# Minibinder substitutions against a Roseomonas RelE/ParE family toxin

The target is a type II toxin-antitoxin system RelE/ParE family toxin from unclassified Roseomonas.

Target sequence: MRLVWSAEARQLLSEIRLFIAQDNPSAARATVAAIRATAELLLEYPEAGRAEAELGSRRLPVPRTPYRLHSEVRQDRIVILTVWHGARQWPPASS

Starting binder sequence: MSEKEKKVKELIKEAVEAIKEAKKEGENEETIIIYLVILGAIIVELFPDEKSALKAFVKQLEKLAEEHPEFKKAIKLVIDKVKKKLE

The two are predicted to dock like this:
Amino acid sequence: MRLVWSAEARQLLSEIRLFIAQDNPSAARATVAAIRATAELLLEYPEAGRAEAELGSRRLPVPRTPYRLHSEVRQDRIVILTVWHGARQWPPASS
Amino acid sequence: MSEKEKKVKELIKEAVEAIKEAKKEGENEETIIIYLVILGAIIVELFPDEKSALKAFVKQLEKLAEEHPEFKKAIKLVIDKVKKKLE
Repeated sequence: MRLVWSAEARQLLSEIRLFIAQDNPSAARATVAAIRATAELLLEYPEAGRAEAELGSRRLPVPRTPYRLHSEVRQDRIVILTVWHGARQWPPASS
Repeated sequence: MSEKEKKVKELIKEAVEAIKEAKKEGENEETIIIYLVILGAIIVELFPDEKSALKAFVKQLEKLAEEHPEFKKAIKLVIDKVKKKLE
């Protein structure tokens, strides 16, 4: 089982790091580390979080951050589709 | 109390609250495992050369496992993962 980050998820992770690091480089590292560690644990616990049957994905809060992971299990991989800020309405435009 | 000790007490409190919330909200066991493993990892990072805080976290998890039999298996898995960091 492999962990794969979509292009969108990779870009968002970079933006999160840069945004936080402007004022607090230590917090930026901790937030990125929490996001990455949570994603890696999905390899051991692929049913973590809540299923979103309409979208065919799962959402999982990242502990101690305002972010959630949206992921999908495909064949022999878990794909991180996006990293979503919890203050934003989810799902966009469809609730 | 030092800033690190305050953070450890907050993390232990978060573990207790996470179990209570999981019970209330019907969270699955794997969600709880991930949360608790992340909390333990933070404690290891705060005290890389001292194991007393991690031992206190493990003792709290053992108490939670007895108090919440519906999550006992999940909490014991977390305890096993955390104990490997004590070795």

All structures and binding effects described here are computed predictions, not measurements.

## The binder's first loop and flanking helices

Mutant 1 is N28F/I34W. Binder loop residue Asn28 hydrogen-bonds to the backbone of target Glu47 and Gly49, while Ile34, in helix 2, rests against target Leu41, Leu42, Tyr45 and Ala48. The result is a large predicted loss, with no reliable binding mode. Phenylalanine cannot form those hydrogen bonds and tryptophan may be too bulky, so either could be responsible.

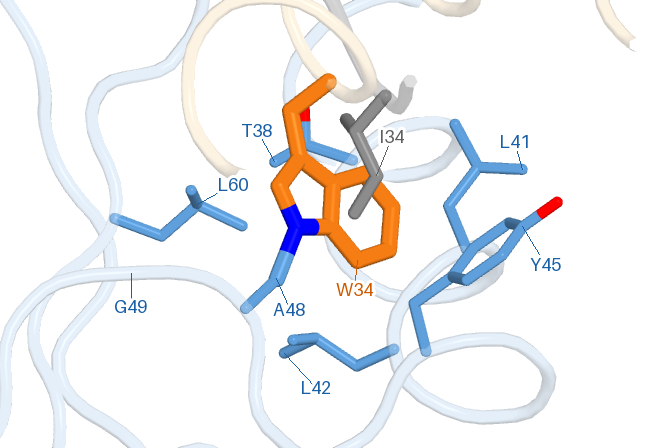
I34W near target Leu41, Leu42, Tyr45 and Ala48, with the old side chain gray, the new one orange and target residues blue. Dashes in these pictures mark polar contacts in a single prediction; the discussion ignores those that don't recur across predictions.

Mutant 2, E30R/I38V, alters helix 2. Glu30 contacts target Tyr45, Glu47 and Ala48 and hydrogen-bonds to the backbone of the latter two; Ile38 meets target Ala37, Leu41 and Pro63. The pair is predicted to weaken binding. The binder shifts, Arg30 loses the bond to Ala48, and Val38 no longer reaches Leu41. These losses may outweigh any benefit of removing a negative charge beside Glu47.

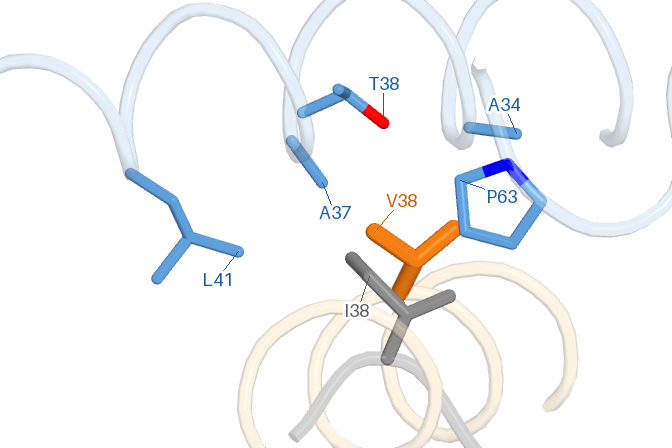
I38V with target Ala37, Leu41 and Pro63.

Mutant 3, E14V/N28F, replaces helix 1 residue Glu14, which forms a salt bridge with target Arg64, and the hydrogen-bonding Asn28. The modelled interface deteriorates sharply, and the binder cannot be placed with confidence. Sharing this outcome with mutant 1 makes N28F suspect, although the missing salt bridge could also contribute.

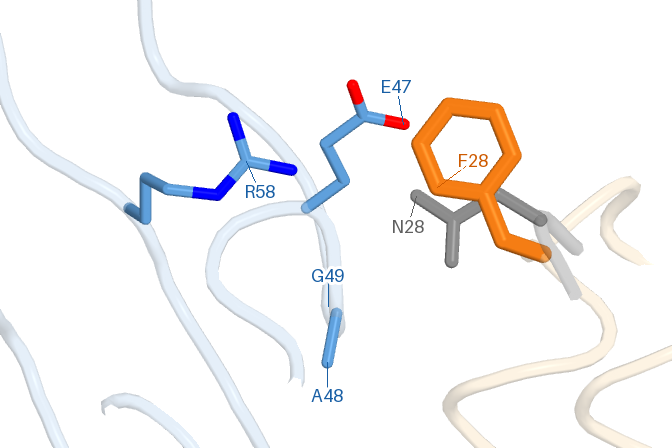
N28F with target Glu47, Ala48 and Gly49.

## Around target Arg50 and Tyr45

Mutant 4 is E27Y/L77H. In the binder's loop, Glu27 forms a salt bridge with target Arg50; in helix 4, Leu77 has no lasting contact with the target. The modelled interface improves, and this becomes the parent sequence. Tyr27 lies against target Gly49, Arg50, Arg59 and Pro61, and His77 both touches and hydrogen-bonds to target Tyr45. Either could explain the gain, which comes despite binder Asn28 losing its bond to Gly49.

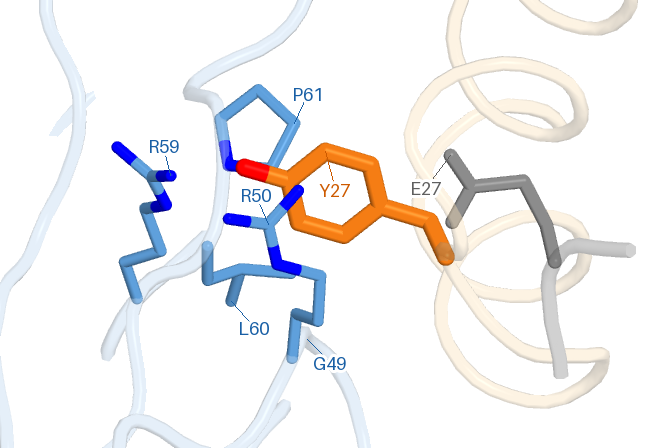
E27Y with target Gly49, Arg50, Arg59 and Pro61.

Mutant 5, Y27L, exchanges the ring lying on that patch for an aliphatic side chain. It gives a predicted loss. Leu27 makes no persistent contact, and binder Thr31 loses touch with target Pro61. Hydrophobicity alone seems insufficient here, where a broad, flat ring can lie against arginine and proline.

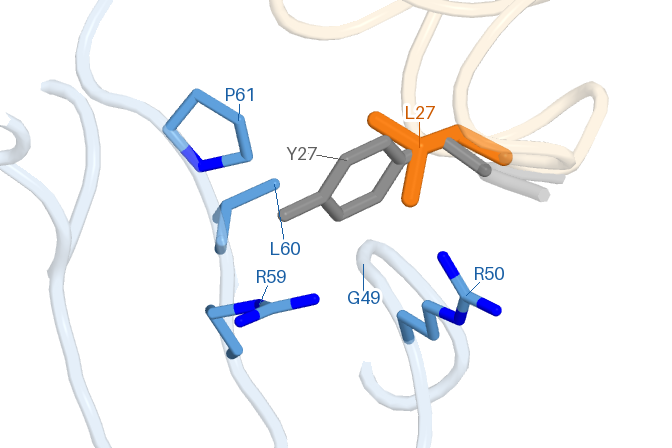
Y27L with target Gly49, Arg50, Arg59 and Pro61.

Mutant 6 combines E25P/I33V/I38L. The backbone of binder Glu25 hydrogen-bonds to target Arg50, Ile33 touches target Tyr45, and Ile38 sits by target Leu41 and Pro63. Predicted binding weakens greatly. All three positions keep their contacts and Leu38 adds target Thr38, although binder Thr31 leaves Pro61. The contacts do little to explain so large a loss; proline may strain the end of helix 1.

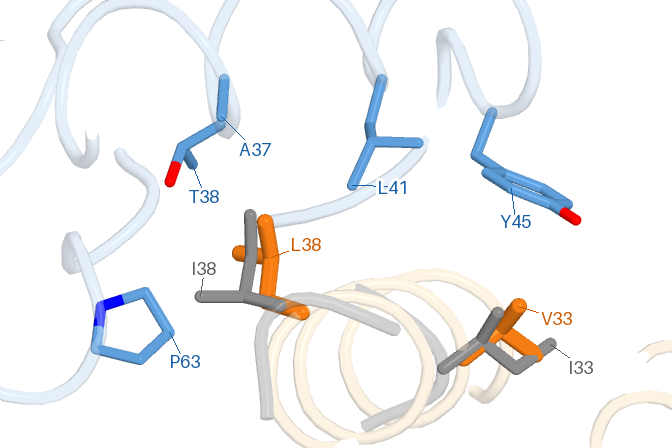
I38L and I33V with target Leu41, Tyr45 and Pro63.

Mutant 7, E30Q, neutralizes the binder glutamate that bonds to the backbone of target Glu47 and Ala48 while lying near Glu47's negative charge. Predicted binding is essentially unchanged, and the parent sequence stays. Gln30 preserves both bonds and the packing, suggesting that the charge repulsion costs little.

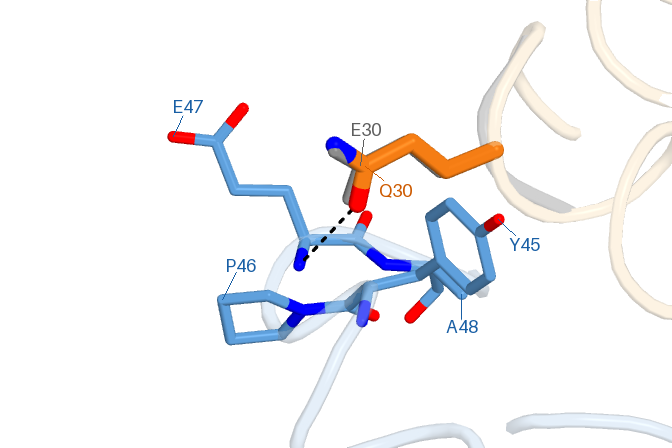
E30Q with target Tyr45, Glu47 and Ala48.

Mutant 8, E30Q/I38V, repeats that substitution and shortens Ile38, which spans target Ala37, Leu41 and Pro63. The modelled interface deteriorates. Val38 retains only Pro63. Because E30Q alone is neutral, valine is the likely cause, apparently too short to fill this hydrophobic site.

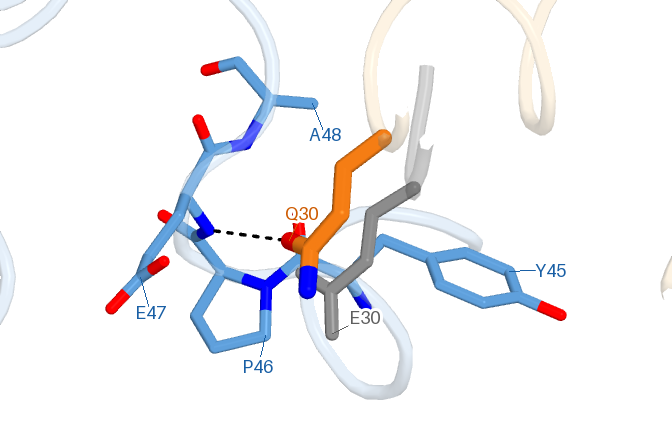
E30Q with target Tyr45, Glu47 and Ala48.

## Helix 2 and the target surface from Thr38 to Arg64

Mutant 9, T31S, removes a methyl group from a helix 2 residue that hydrogen-bonds to the backbone of target Gly49 and touches target Pro61. It is predicted to strengthen binding and becomes the parent sequence. Ser31 keeps the bond and gives up Pro61, while binder Ile38 gains contact with target Thr38. The smaller side chain may let the helix settle more comfortably.

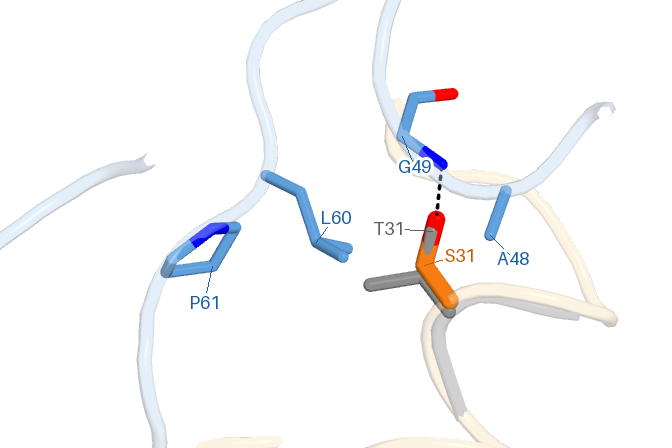
T31S with target Gly49 and Pro61.

Mutant 10 is L11I/S31T/I38T. Binder Leu11 only grazes target Arg64, Ser31 bonds to target Gly49, and Ile38 contacts target Ala37, Thr38, Leu41 and Pro63. A large predicted loss follows. Ile11 now rests on Arg64 and Thr31 keeps the Gly49 bond, but the new threonine at 38 leaves Ala37 and Leu41 while hydrogen-bonding to target Thr38. Reversing T31S and reducing hydrophobic packing probably both contribute.

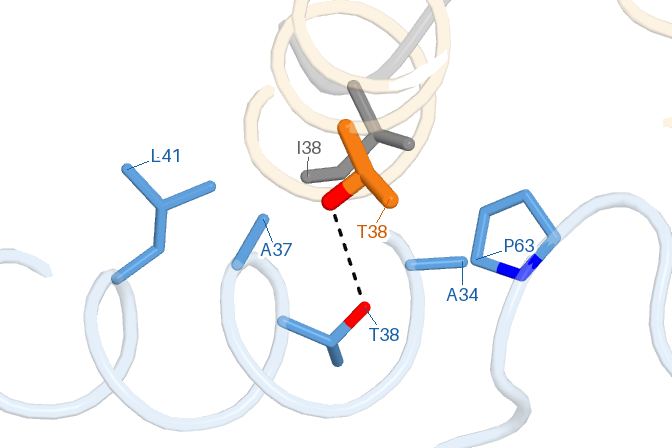
I38T with target Ala37, Thr38, Leu41 and Pro63.

Mutant 11, Y27I/N28Q/I38W, changes the ring beside target Arg50, the asparagine bonded to target Glu47's backbone, and the isoleucine against target Leu41. It is predicted to weaken binding severely, and no dependable complex emerges. Loss of the ring, a longer amide and crowding by tryptophan are all plausible causes.

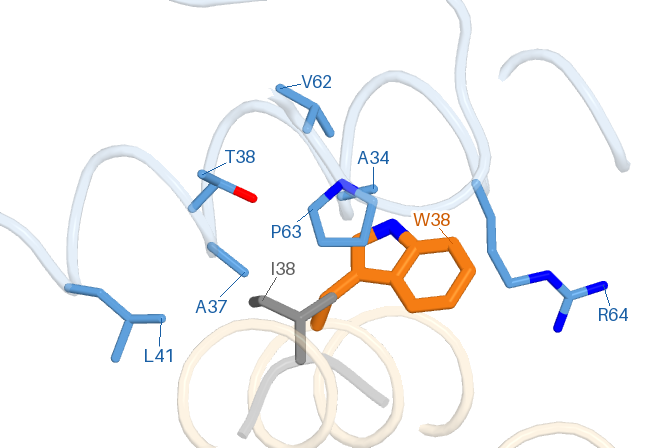
I38W with target Ala37, Thr38, Leu41 and Pro63.

Mutant 12 is A22M/E30Q/I42Q. Ala22, in binder helix 1, has no stable target contact, Glu30 bonds to the backbone of target Glu47 and Ala48, and Ile42 leans on target Arg64. A predicted gain makes this the parent sequence. Met22 reaches target Pro61, Gln30 keeps both bonds, and Gln42 hydrogen-bonds to Arg64. Since E30Q was neutral earlier, the new contacts at 22 and 42 are the likelier explanation, though neither is isolated.

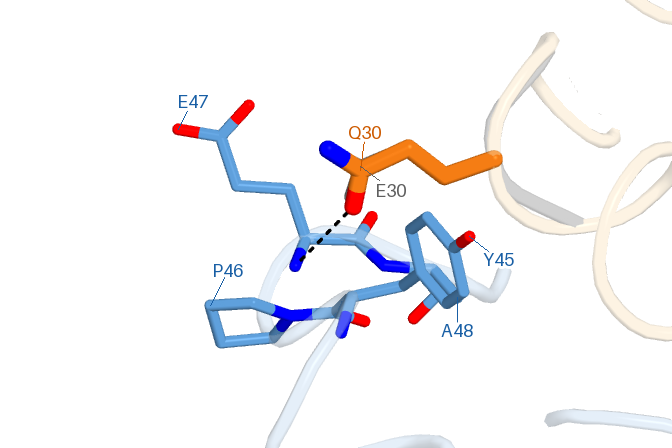
E30Q with target Tyr45, Glu47 and Ala48.

Mutant 13 is E25D/I34V/V37L. Binder Glu25 bonds through its backbone to target Arg50, Ile34 contacts target Leu41, Tyr45, Ala48 and Leu60, and Val37 touches Leu41. The modelled interface is neither better nor worse, so the parent sequence stays. Asp25 keeps its bond, Val34 loses Ala48 and Leu60, Leu37 gains Tyr45, and binder Gln42 releases target Arg64. Growth at 37 may offset shrinkage at 34.

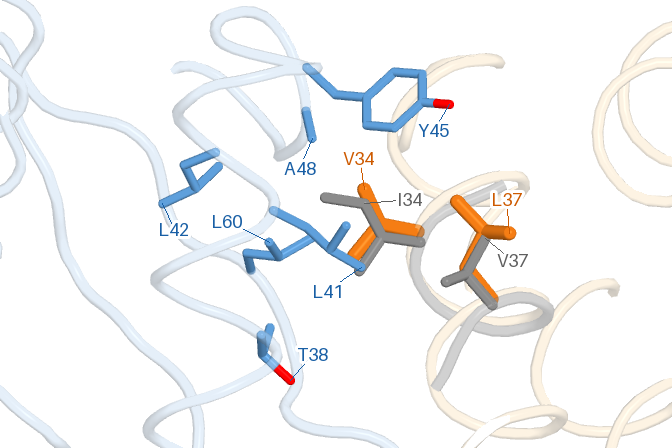
I34V and V37L with target Leu41, Tyr45, Ala48 and Leu60.

Mutant 14, E25M/S31P, replaces the binder residues that hydrogen-bond to target Arg50 and Gly49, respectively. The predicted loss is large. Met25 retains its backbone bond, but Pro31 loses the Gly49 bond and contacts target Ala48 and Leu60, which binder Ile34 no longer reaches. Proline, unable to donate a hydrogen bond, probably disturbs the seating of helix 2.

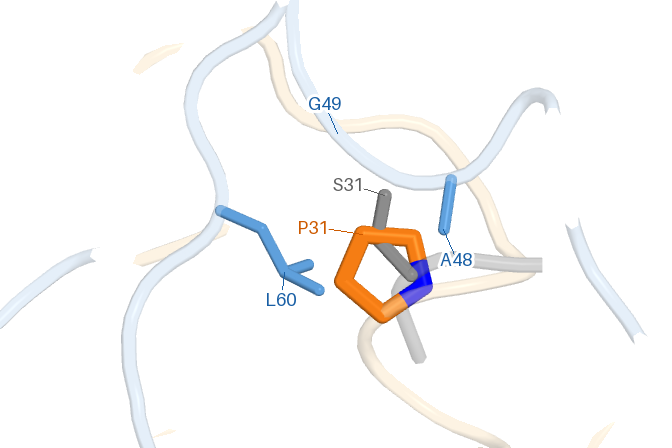
S31P with target Ala48, Gly49 and Leu60.

Mutant 15 is L11F/S31N/Q42L. Binder Leu11 brushes target Arg64, Ser31 bonds to target Gly49, and Gln42 hydrogen-bonds to Arg64. The modelled interface deteriorates markedly. Phe11 and Leu42 both rest against Arg64, without the hydrogen bond. Asn31 keeps the Gly49 bond but touches target Ala48, which binder Ile34 loses. Crowding at 31 and nonpolar surroundings for the arginine may both count.

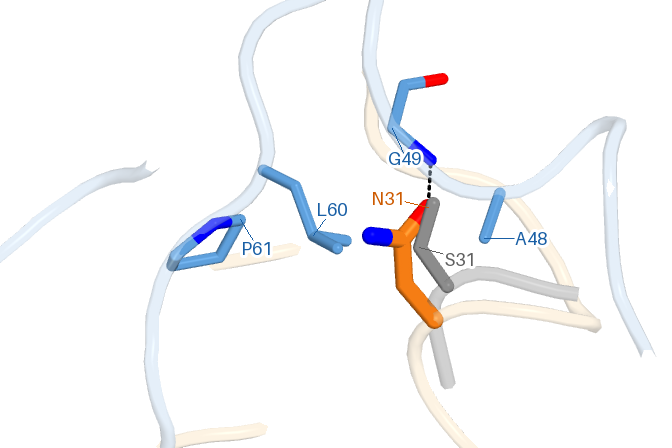
S31N with target Ala48 and Gly49.

## The edges at target Arg64 and Arg50

Mutant 16, L39D, alters a helix 2 leucine that makes only glancing contact with target Arg64. It is predicted to weaken binding drastically, leaving no trustworthy placement. So little contact cannot explain this. Leucine may support the binder's own fold, and aspartate is unfavorable both when buried and within a helix.

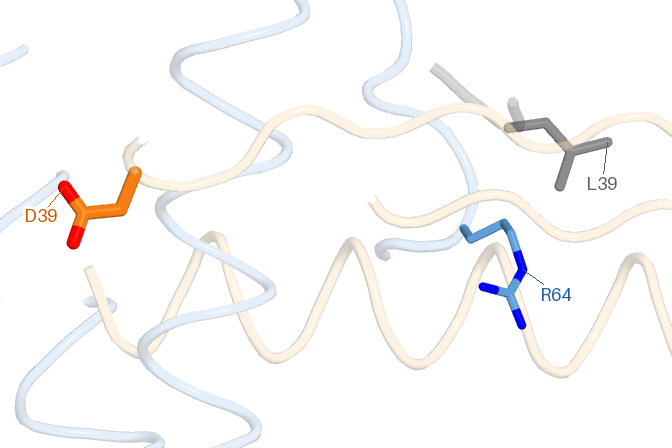
L39D, overlaid on the parent sequence's pose, with target Arg64.

Mutant 17, G26I, adds a side chain to a binder loop glycine that skims target Arg50. The outcome is a predicted loss. Ile26 gains no real contact, and binder Tyr27 even adds a hydrogen bond to target Arg59. The cost may therefore lie in the loop's backbone, where glycine allows conformations that isoleucine resists.

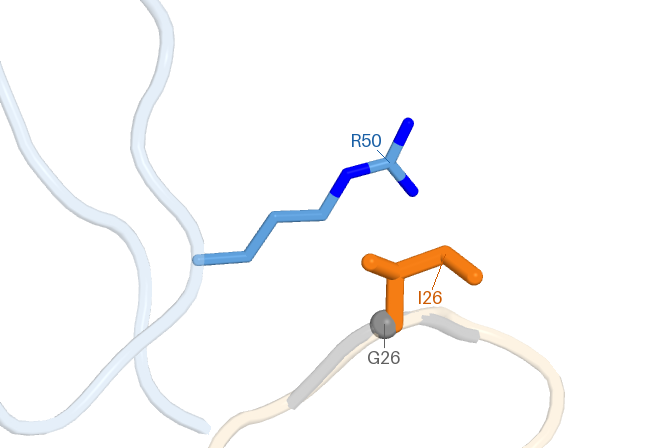
G26I with target Arg50.

Mutant 18 is M22F/E25I/H77G. Binder Met22 touches target Pro61, Glu25 bonds through its backbone to target Arg50, and His77 engages target Tyr45. Predicted binding falls steeply. Phe22 and Ile25 preserve their contacts, whereas Gly77 has none. Losing the histidine's packing and hydrogen bond is the most visible explanation, and glycine may also loosen helix 4.

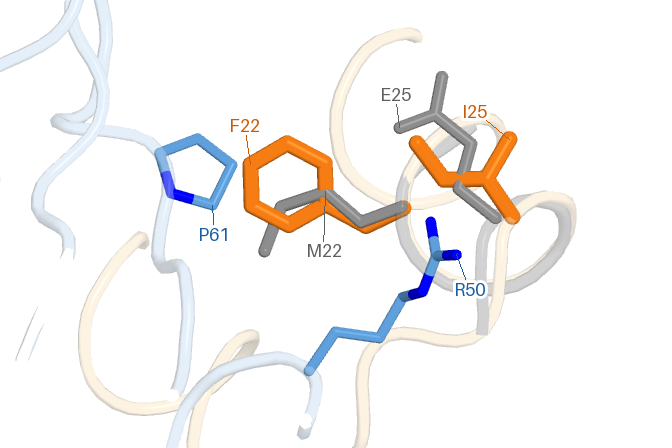
M22F and E25I with target Arg50 and Pro61.

Mutant 19, E14K/G26Y/Y27Q, changes the salt-bridge partner of target Arg64, the glycine near target Arg50, and the ring on target Gly49, Arg50, Arg59 and Pro61. There is a large predicted loss. Lys14 and Gln27 make no lasting contacts, and Tyr26 recovers only Gly49 and Pro61. Binder Met22 and Glu25 also disengage. A ring moved by one position apparently cannot compensate for these losses.

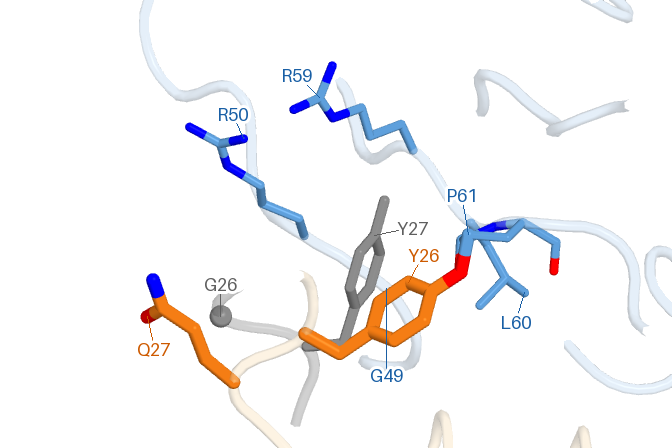
G26Y and Y27Q with target Gly49, Arg50, Arg59 and Pro61.

## The whole interface

The best design is mutant 12, carrying A22M/E27Y/E30Q/T31S/I42Q/L77H. Its interface is modelled with confidence, and it shows a large predicted gain over the starting binder.

Final binder sequence: MSEKEKKVKELIKEAVEAIKEMKKEGYNEQSIIIYLVILGAQIVELFPDEKSALKAFVKQLEKLAEEHPEFKKAIKHVIDKVKKKLE

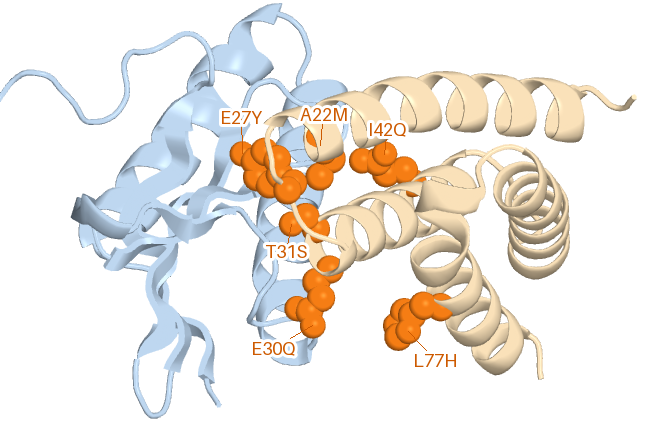
The final complex, with the target pale blue, the binder pale orange and side chains that differ from the start as orange spheres.

The predictions favor a hydrophobic face on binder helix 2, with Ile33, Ile34, Tyr35, Val37 and Ile38 covering the target surface around Leu41, Tyr45 and Pro63. Isoleucine is preferred at 38, where every mutant with a replacement fares worse, while 34 and 37 tolerate a paired exchange of size.

The target backbone from Glu47 to Gly49 calls for hydrogen-bonding partners: asparagine at binder position 28, glutamine or glutamate at 30, and a small serine at 31. The neighboring Arg50, Arg59 and Pro61 patch favors tyrosine at 27, with Met22 alongside.

At the edges, the favored design meets target Arg64 with Glu14 and Gln42, Tyr45 with His77, and Glu44 with Lys81, although none of these positions is tested alone.

The predictions argue against losing the ring at 27, shortening 38, enlarging 31, or replacing Asn28. They also favor keeping Gly26 and Leu39, which hardly contact the target but probably help hold the binder in shape.